A tryptophan flanked by a proline and a phenylalanine, near the end of a β strand, is the landmark of this binding site. The target is the common gamma subunit of archaeal pyruvate/ketoisovalerate oxidoreductases, and the binder was a 63-residue miniprotein. All structures and binding outcomes here were computed, and none came from an assay.

Target sequence: MEEIRLHGRGGQGVVFYSELIARAALYEGNFARSFPWFGIARRGAPVTAFVVIGEEDKITRSMVYNPKYVVVLDPQLHKVMPEVTRGIREEGIYIQNSTKTPDELLEELELDVKLSIIATIDATEIAMKYMGVPIPNIVMLGALARVTNLITFDSAVKAVKARFPKDAWEDYLKCLKAGYENITVEVLEDGE

Starting binder: MEKQYPFDFKLKDGKVYIANANGKKKDNYIDFDELLEEIKKEYKGLEEDEFYELAYDELEELQ

Predicted structure:
């Protein structure tokens, strides 16, 4: 069973991102459970969502959230909400939309465990380039497919095509591919 | 207030279904894309995140 915690701000598509992850996991033959933001639709406010992926009978037994995976869609949120790292598993994986390198970002995080992977991508700039809006979620979906085994790129493509009309696919798939290809990954395995 | 936010997703015949994971009704899955389309028809001008939050709130009320 894989537990993912997602962080961002209102307007960055955190809830939509959680749904796209769930769809992609379904296309892989898994089951998914989500815990979307609790009814607060405020622009700029912190938003949290959870996704659990796994086999159907194992998902229904999960009552505890100690995520292996944390994804942050906002480039500055960790500075005002240090809780984005709270409860991340030892040897956890942290992915953030950021202009910083993984090493630079690591110095800014408050951690009481060692990460196995930290990864960054300037998803906002990529979204501006291909879609004309600074909404990072599609780019970050491609990044997730690169960095983890939670979803494949092909299942992420299917999820995007299921949610957008055909005349929008080209731009959104360019964002997805850019996230997959341009994410900067630092492997910290063996306690680096 | 007792909101139930955990939602289970499954794929059946190429369609995505959703249910409240803590709901009292067994096998109370509904067509998620149809739910989203109904919200889209009723509430215009919503941002995408607000749209999803409203859809999840309605699903929780149906369970």
């Amino acid at each position: 069973m894989e537990e993912i915690r997602l962080h961002g701000r209102g307007g960055q598509g955190v809830v939509f991102y959680s749904e796209l992850i769930a769809r992609a996991a379904l296309y892989e033959g898994n089951f998914a459970r989500s815990f979307p933001w609790f009814g607060i639709a405020r622009r700029g406010a912190p938003v949290t969502a959870f996704v659990v992926i796994g086999e159907e009978d194992k998902i229904t037994r999960s009552m505890v959230y100690n995520p292996k995976y944390v994804v942050v869609l906002d480039p500055q949120l960790h500075k005002v909400m240090p809780e984005v790292t709270r409860g991340i598993r030892e040897e956890g994986i942290y992915i953030q939309n950021s202009t910083k390198t993984p090493d630079e970002l690591l110095e800014e995080l408050e951690l009481d465990v060692k990460l196995s992977i930290i990864a960054t991508i300037d998803a906002t700039e990529i979204a501006m380039k291909y879609m004309g809006v600074p909404i990072p979620n599609i780019v970050m979906l491609g990044a997730l497919a690169r960095v983890t085994n939670l979803i494949t790129f092909d299942s992420a493509v299917k999820a995007v095509k299921a949610r957008f009309p055909k005349d929008a696919w080209e731009d959104y798939l360019k964002c997805l591919k850019a996230g997959y290809e341009n994410i900067t990954v630092e492997v910290l395995e063996d306690g680096e | 207030m007792e909101k139930q936010y955990p939602f289970d997703f499954k794929l059946k015949d190429g369609k995505v279904y959703i249910a409240n994971a803590n709901g009292k009704k067994k096998d109370n899955y509904i067509d998620f894309d149809e739910l989203l389309e109904e919200i889209k028809k009723e509430y215009k001008g919503l941002e995408e995140d607000e749209f999803y939050e409203l859809a999840y709130d309605e699903l929780e009320e149906l369970q």

The landmark, W37, belongs to a target strand running from F31 to F38, with a helical face spanning V14 to Y27 nearby. The starting binder laid its first strand along the target's strand and brought its two helices to the helical face. Each variant was built from the running best and compared with it.

## Variant 1: L36->F

L36, in the binder's first helix, only grazed the target's R23 and R163. With L36->F, predicted affinity fell sharply. The complex could not be modelled with confidence, so the cause was uncertain, though a rigid ring may have been too bulky here.

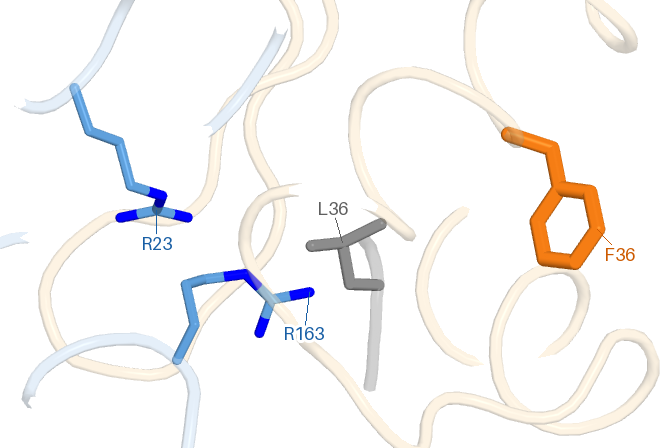
L36->F overlaid on the earlier pose near target R23 and R163, with the old side chain gray, the new one orange and target residues blue. In every panel, a dashed line is a polar contact in that particular model; only those that persist from model to model count as bonds in the text.

## Variant 2: F32->L

In the same helix, F32 rested against the target's E19. The F32->L variant ranked about level with the starting design and was not kept. Leucine preserved the contact, suggesting that an aromatic ring was unnecessary there.

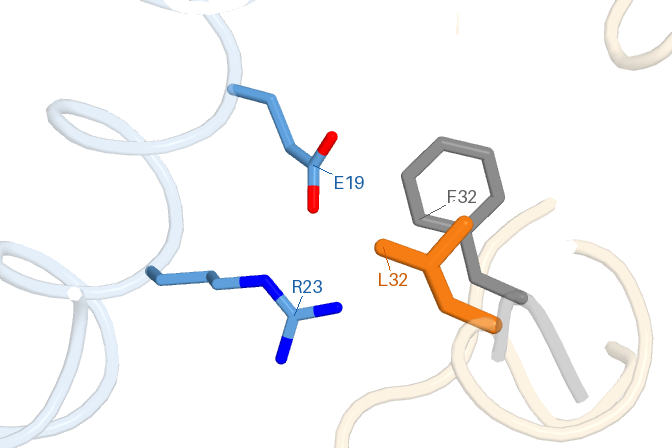
F32->L beside target E19 and R23.

## Variant 3: Y5->R, A21->F, E47->I

Binder Y5 lay against target F38, A21 touched target R33, and E47 formed a salt bridge with target R43. Replacing them with arginine, phenylalanine and isoleucine, respectively, brought a large decrease in predicted affinity. No reliable binding mode emerged. Isoleucine cannot form a salt bridge, but the loss could not be assigned to any one substitution.

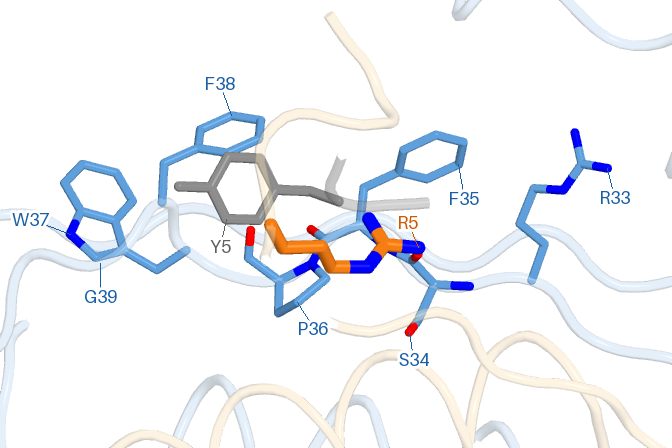
Y5->R overlaid on the earlier pose along target residues R33 to G39.

## Variant 4: F7->V

F7, in the binder's first strand, made a backbone hydrogen bond with target S34 and leaned on target P36. Predicted affinity rose with F7->V, and this became the running best. Valine kept the hydrogen bond and now nestled against S34. Its β-branched side chain favors strand geometry, which may have steadied the pairing.

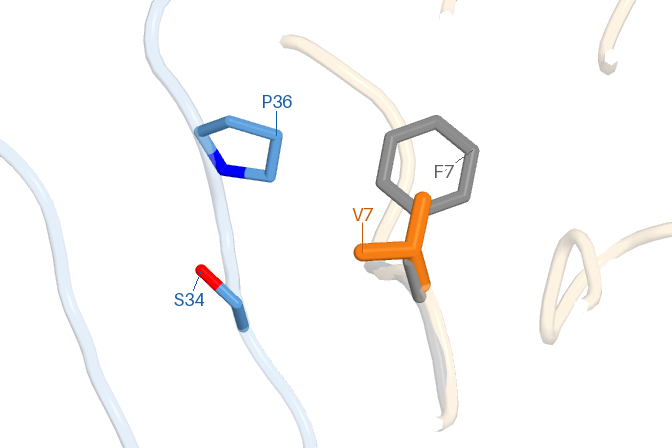
F7->V near target S34 and P36.

## Variant 5: P6->G

The neighboring binder residue, P6, contacted the target's R33 and F35. The P6->G variant ranked higher and was carried forward.

Glycine only brushed target S34 and F35, so side-chain packing was an unlikely explanation. Proline lacks an amide hydrogen and restricts the backbone, and removing it may have let the strands pair further. Consistent with this, binder Y5 and K3 now made backbone hydrogen bonds with target P36 and F38, respectively.

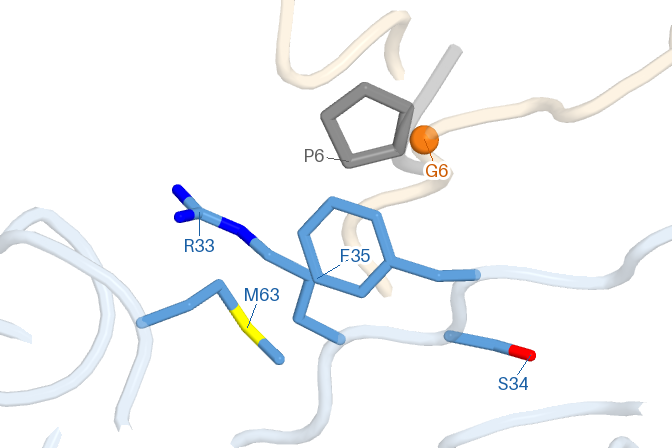
P6->G among target R33, S34, F35 and M63.

## Variant 6: D49->N

D49, in the binder's second helix, touched target G13 and V15 and accepted hydrogen bonds from the backbone of V14, V15 and F16. Such exposed amides at the start of a helix are a classic site for a carboxylate. D49->N left predicted affinity essentially unchanged and was not adopted.

Asparagine gave up those bonds and lay against target F38. Meanwhile, binder E48 gained a hydrogen bond to the backbone of target F16, so a neighboring acid may have compensated.

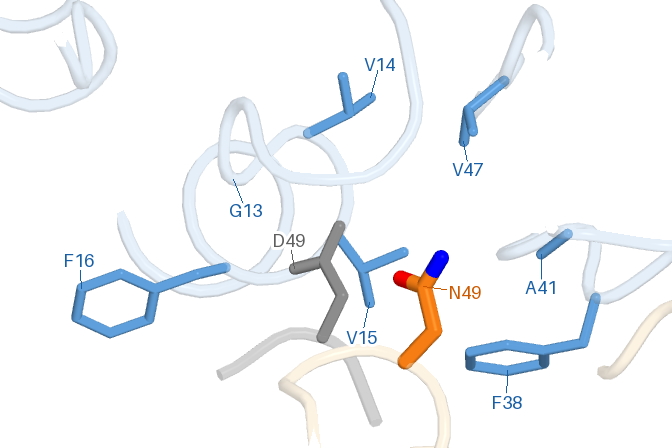
D49->N with target G13 to F16, F38, A41 and V47.

## Variant 7: M1->L, L11->F, F32->W

Binder M1 had marginal contact with target F38, L11 sat on target L26 and Y27, and F32 met target E19. With leucine, phenylalanine and tryptophan in their respective places, the design ranked far lower.

L1 reached target I40, F11 kept its partners, and W32 added a hydrogen bond to E19. However, binder D49 lost its bonds to the backbone of target V14 and V15. The larger rings may have shifted the binder, though no substitution was isolated.

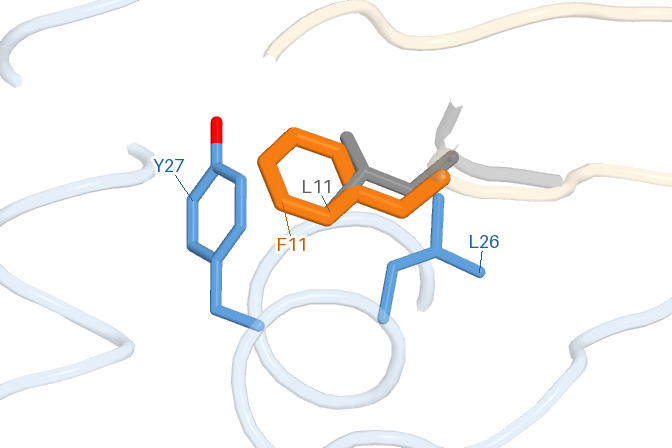
L11->F against target L26 and Y27.

## Variant 8: Y56->K

Y56, in the binder's second helix, covered the target's P36 and F38. Predicted affinity dropped steeply on making Y56->K, and the binder could no longer be placed dependably. Proline and phenylalanine offer a nonpolar surface well suited to an aromatic ring, and a flexible, charged lysine was probably a poor match.

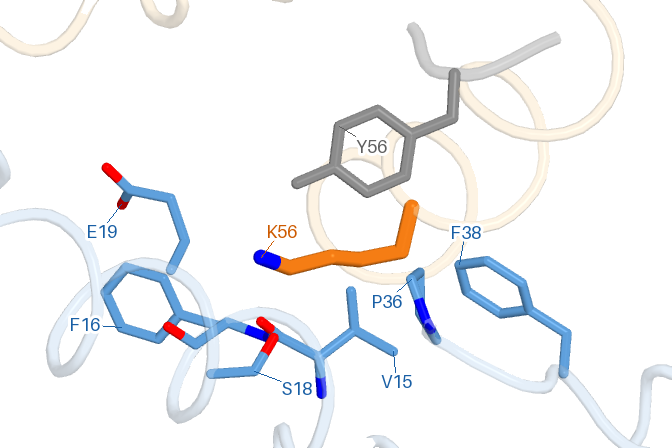
Y56->K overlaid on the earlier pose near target V15, F16, E19, P36 and F38.

## Variant 9: D8->E

Binder D8 lay against target R33 and formed a salt bridge with it. D8->E, which adds a single methylene group, ranked much worse.

The salt bridge survived, but binder D49 lost its hydrogen bonds to the backbone of target V15 and F16. The longer side chain may have nudged the whole binder, although the local contacts did not explain so large an effect.

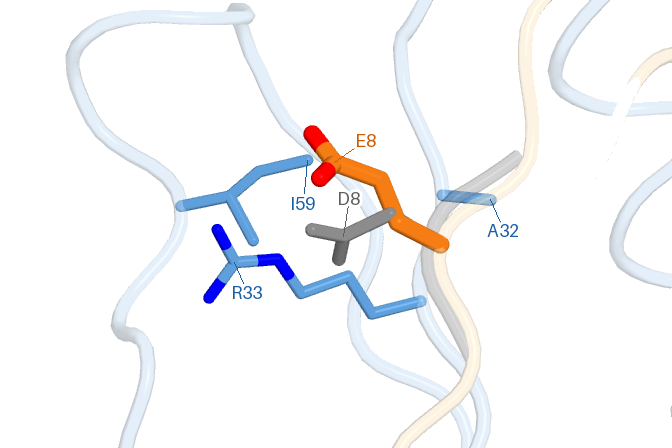
D8->E near target A32, R33 and I59.

## Variant 10: D33->R

D33, in the binder's first helix, was salt-bridged to the target's R23. The charge reversal D33->R caused a large fall in predicted affinity and left no trustworthy model of the complex. Most likely, an attraction had become a repulsion between arginines.

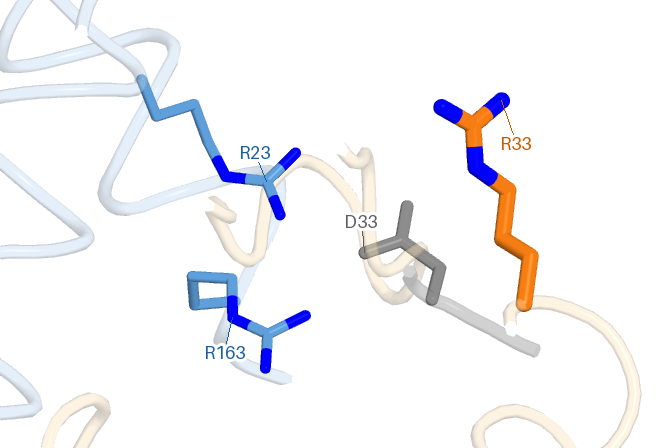
D33->R overlaid on the earlier pose near target R23 and R163.

## Variant 11: F9->V

Binder F9 bridged the target's helix and strand, touching E19, A22, L26, A32 and S34 while pairing its backbone with A32. The F9->V variant ranked far below the running best.

Valine retained the backbone bond, but its side chain reached only L26. Shortening it probably left the space between helix and strand underfilled. A new hydrogen bond from binder E2 to target W37 did not make up the difference.

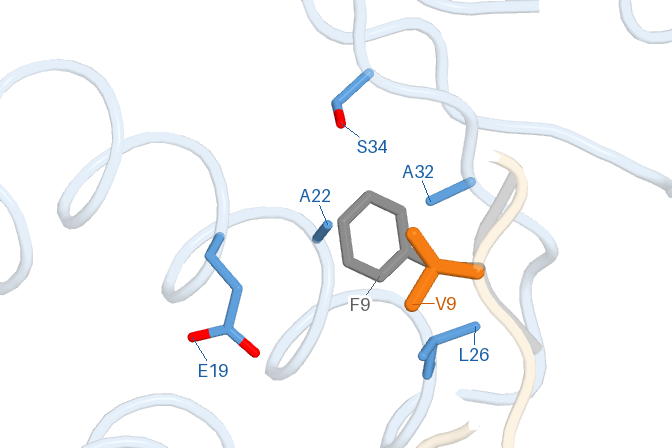
F9->V among target E19, A22, L26, A32 and S34.

## Variant 12: Y5->M, V16->L, E53->Q

Binder Y5 paired with the backbone of target P36 and lay over P36 and F38. V16 touched target R23 and L26, and E53 touched target F38. Changing them to methionine, leucine and glutamine, respectively, decreased predicted affinity.

M5 made only faint contact, and binder K3 lost its backbone bond to target F38. L16 exchanged target L26 for E19, while Q53 stayed on F38. Loosened strand pairing was a plausible cause, but the substitutions could not be separated.

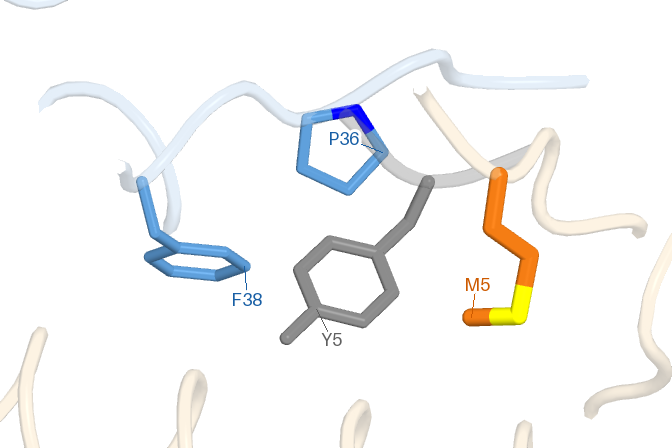
Y5->M beside target P36 and F38.

## Variant 13: V16->F

V16, in the binder's second strand, rested on target R23 and L26. With V16->F alone, predicted affinity decreased greatly.

The ring kept those partners and added target E19 and A22. At the same time, binder F9 lost contact with target E19, K10 with F31, and D49 with G13. The ring apparently crowded a surface that F9 already occupied, so the extra local contact came at a wider cost.

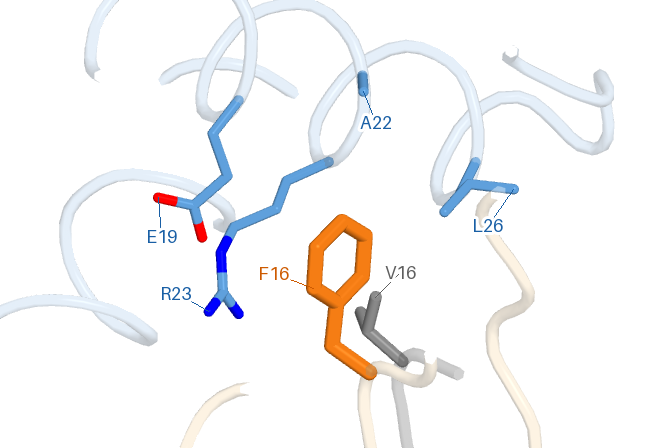
V16->F against target E19, A22, R23 and L26.

## Variant 14: Q4->L, F32->L, E53->R

Binder Q4 touched target W37, F32 touched target E19, and E53 touched target F38. With leucine at positions 4 and 32 and arginine at 53, predicted affinity increased, and all three substitutions entered the running best.

L4 spread across target F35, W37 and M63, a nonpolar patch suited to leucine. R53 stayed on target F38 and added a hydrogen bond to the backbone of G39, while L32 still met E19. F32->L had been neutral alone in an earlier background, which pointed toward the other substitutions without dividing the credit between them.

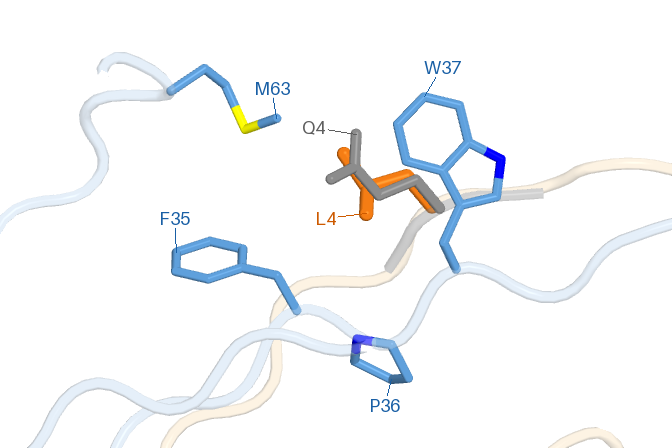
Q4->L near target F35, P36, W37 and M63.

## Variant 15: E2->M, L11->Y, Y52->K

Binder E2 contacted target G39, and L11 sat on target L26 and Y27. Y52 lay against target V15, F16 and E19 and hydrogen-bonded to E19 and R163. Substituting methionine, tyrosine and lysine, respectively, gave a design that ranked much lower.

No convincing complex was obtained. Losing Y52's combination of ring and hydroxyl was a reasonable suspect, but this was also the second poorly ranked combination with an aromatic residue at binder position 11.

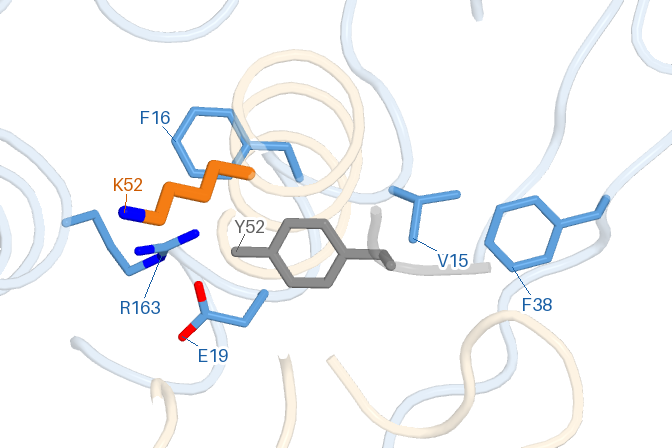
Y52->K overlaid on the earlier pose near target V15, F16, E19, F38 and R163.

## Variant 16: L36->F

In the current running best, binder L36 just skimmed target R163. L36->F was tried in this background, and predicted affinity again fell steeply, with the binding mode unresolved. Since leucine made so little target contact, the ring may have disturbed the binder's own packing.

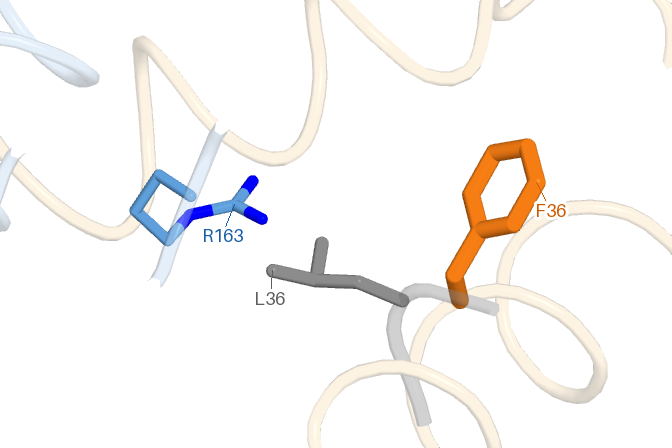
L36->F overlaid on the earlier pose beside target R163.

## Variant 17: D49->K

Binder D49 still hydrogen-bonded to the backbone of target V14, V15 and F16. The D49->K variant ranked worse.

Lysine turned toward target F38 and V47, and binder E48 moved onto the vacated amides of V15 and F16. E48 also lost its salt bridge with target R163, and binder E47 lost its bond to the backbone of target G11. Neutral asparagine had been tolerated, so the positive charge or greater length of lysine may have been the problem.

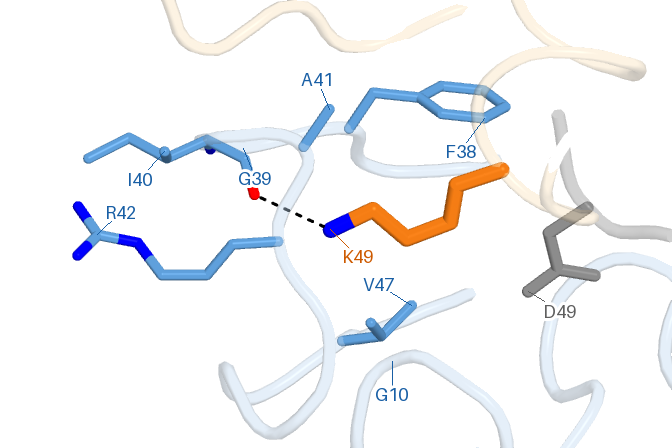
D49->K near target G10, F38 to R42 and V47.

## Variant 18: V16->I, L35->F, K40->Q

Binder V16 touched target R23 and L26, L35 had no persistent target contact, and K40 sat near the like charge of target R163. With isoleucine, phenylalanine and glutamine in their respective places, predicted affinity fell.

I16 additionally reached target Y27, while F35 and Q40 made no lasting target contact. The repulsion was gone, but so were binder E48's salt bridge with R163 and E47's bond to target G11. Which substitution was responsible remained unclear.

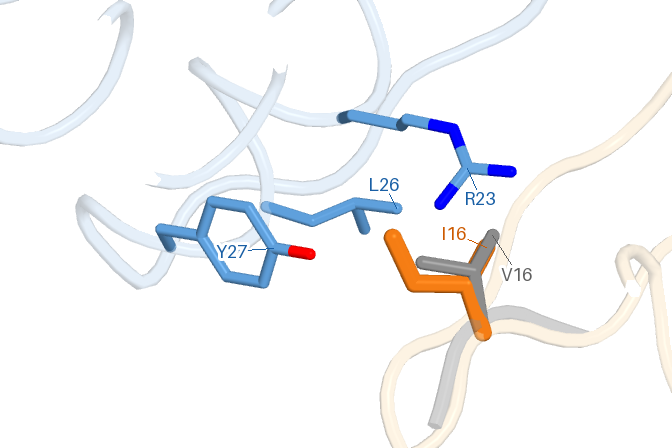
V16->I against target R23, L26 and Y27.

## The resulting design

Variant 14 was the best overall, carrying Q4->L, P6->G, F7->V, F32->L and E53->R. It ranked far higher than the starting design, and its interface was predicted with confidence.

Final binder: MEKLYGVDFKLKDGKVYIANANGKKKDNYIDLDELLEEIKKEYKGLEEDEFYRLAYDELEELQ

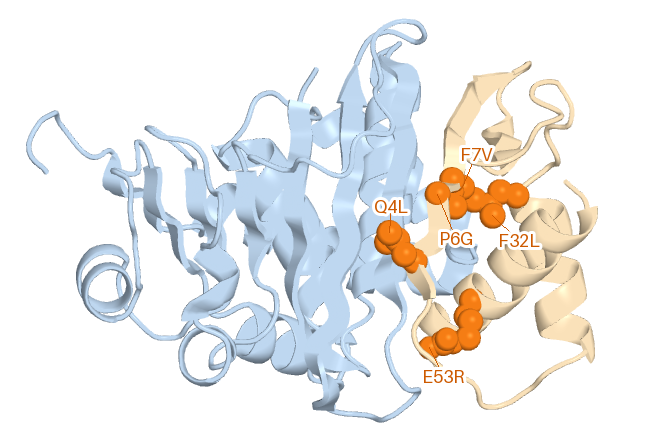
The final complex, with the target pale blue, the binder pale orange and the side chains that differ from the start as orange spheres.

## What this target wants

The predictions favored a binder strand paired with the target's backbone from A32 to F38, with glycine over proline at binder position 6 and valine over phenylalanine at 7. They favored a large hydrophobic residue at 9, between the target's helix and strand, and tyrosine over lysine at 56, covering target P36 and F38. The best design also had L4 on the target's W37 patch, Y5 over P36 and F38, Y52 against V15 and F16, and R53 reaching G39, though none of these was tested alone.

Acidic side chains suited the target's arginines in the models, with binder D8 facing R33 and D33 facing R23. Aspartate was strongly preferred to glutamate at 8. Binder D49 engaged the start of the target helix, where asparagine served about as well.

The predictions disfavored positive charge at binder positions 33 and 49, a small side chain at 9, and phenylalanine at 16 or 36. Every variant that enlarged binder V16 or L11 ranked lower, although most carried other substitutions too.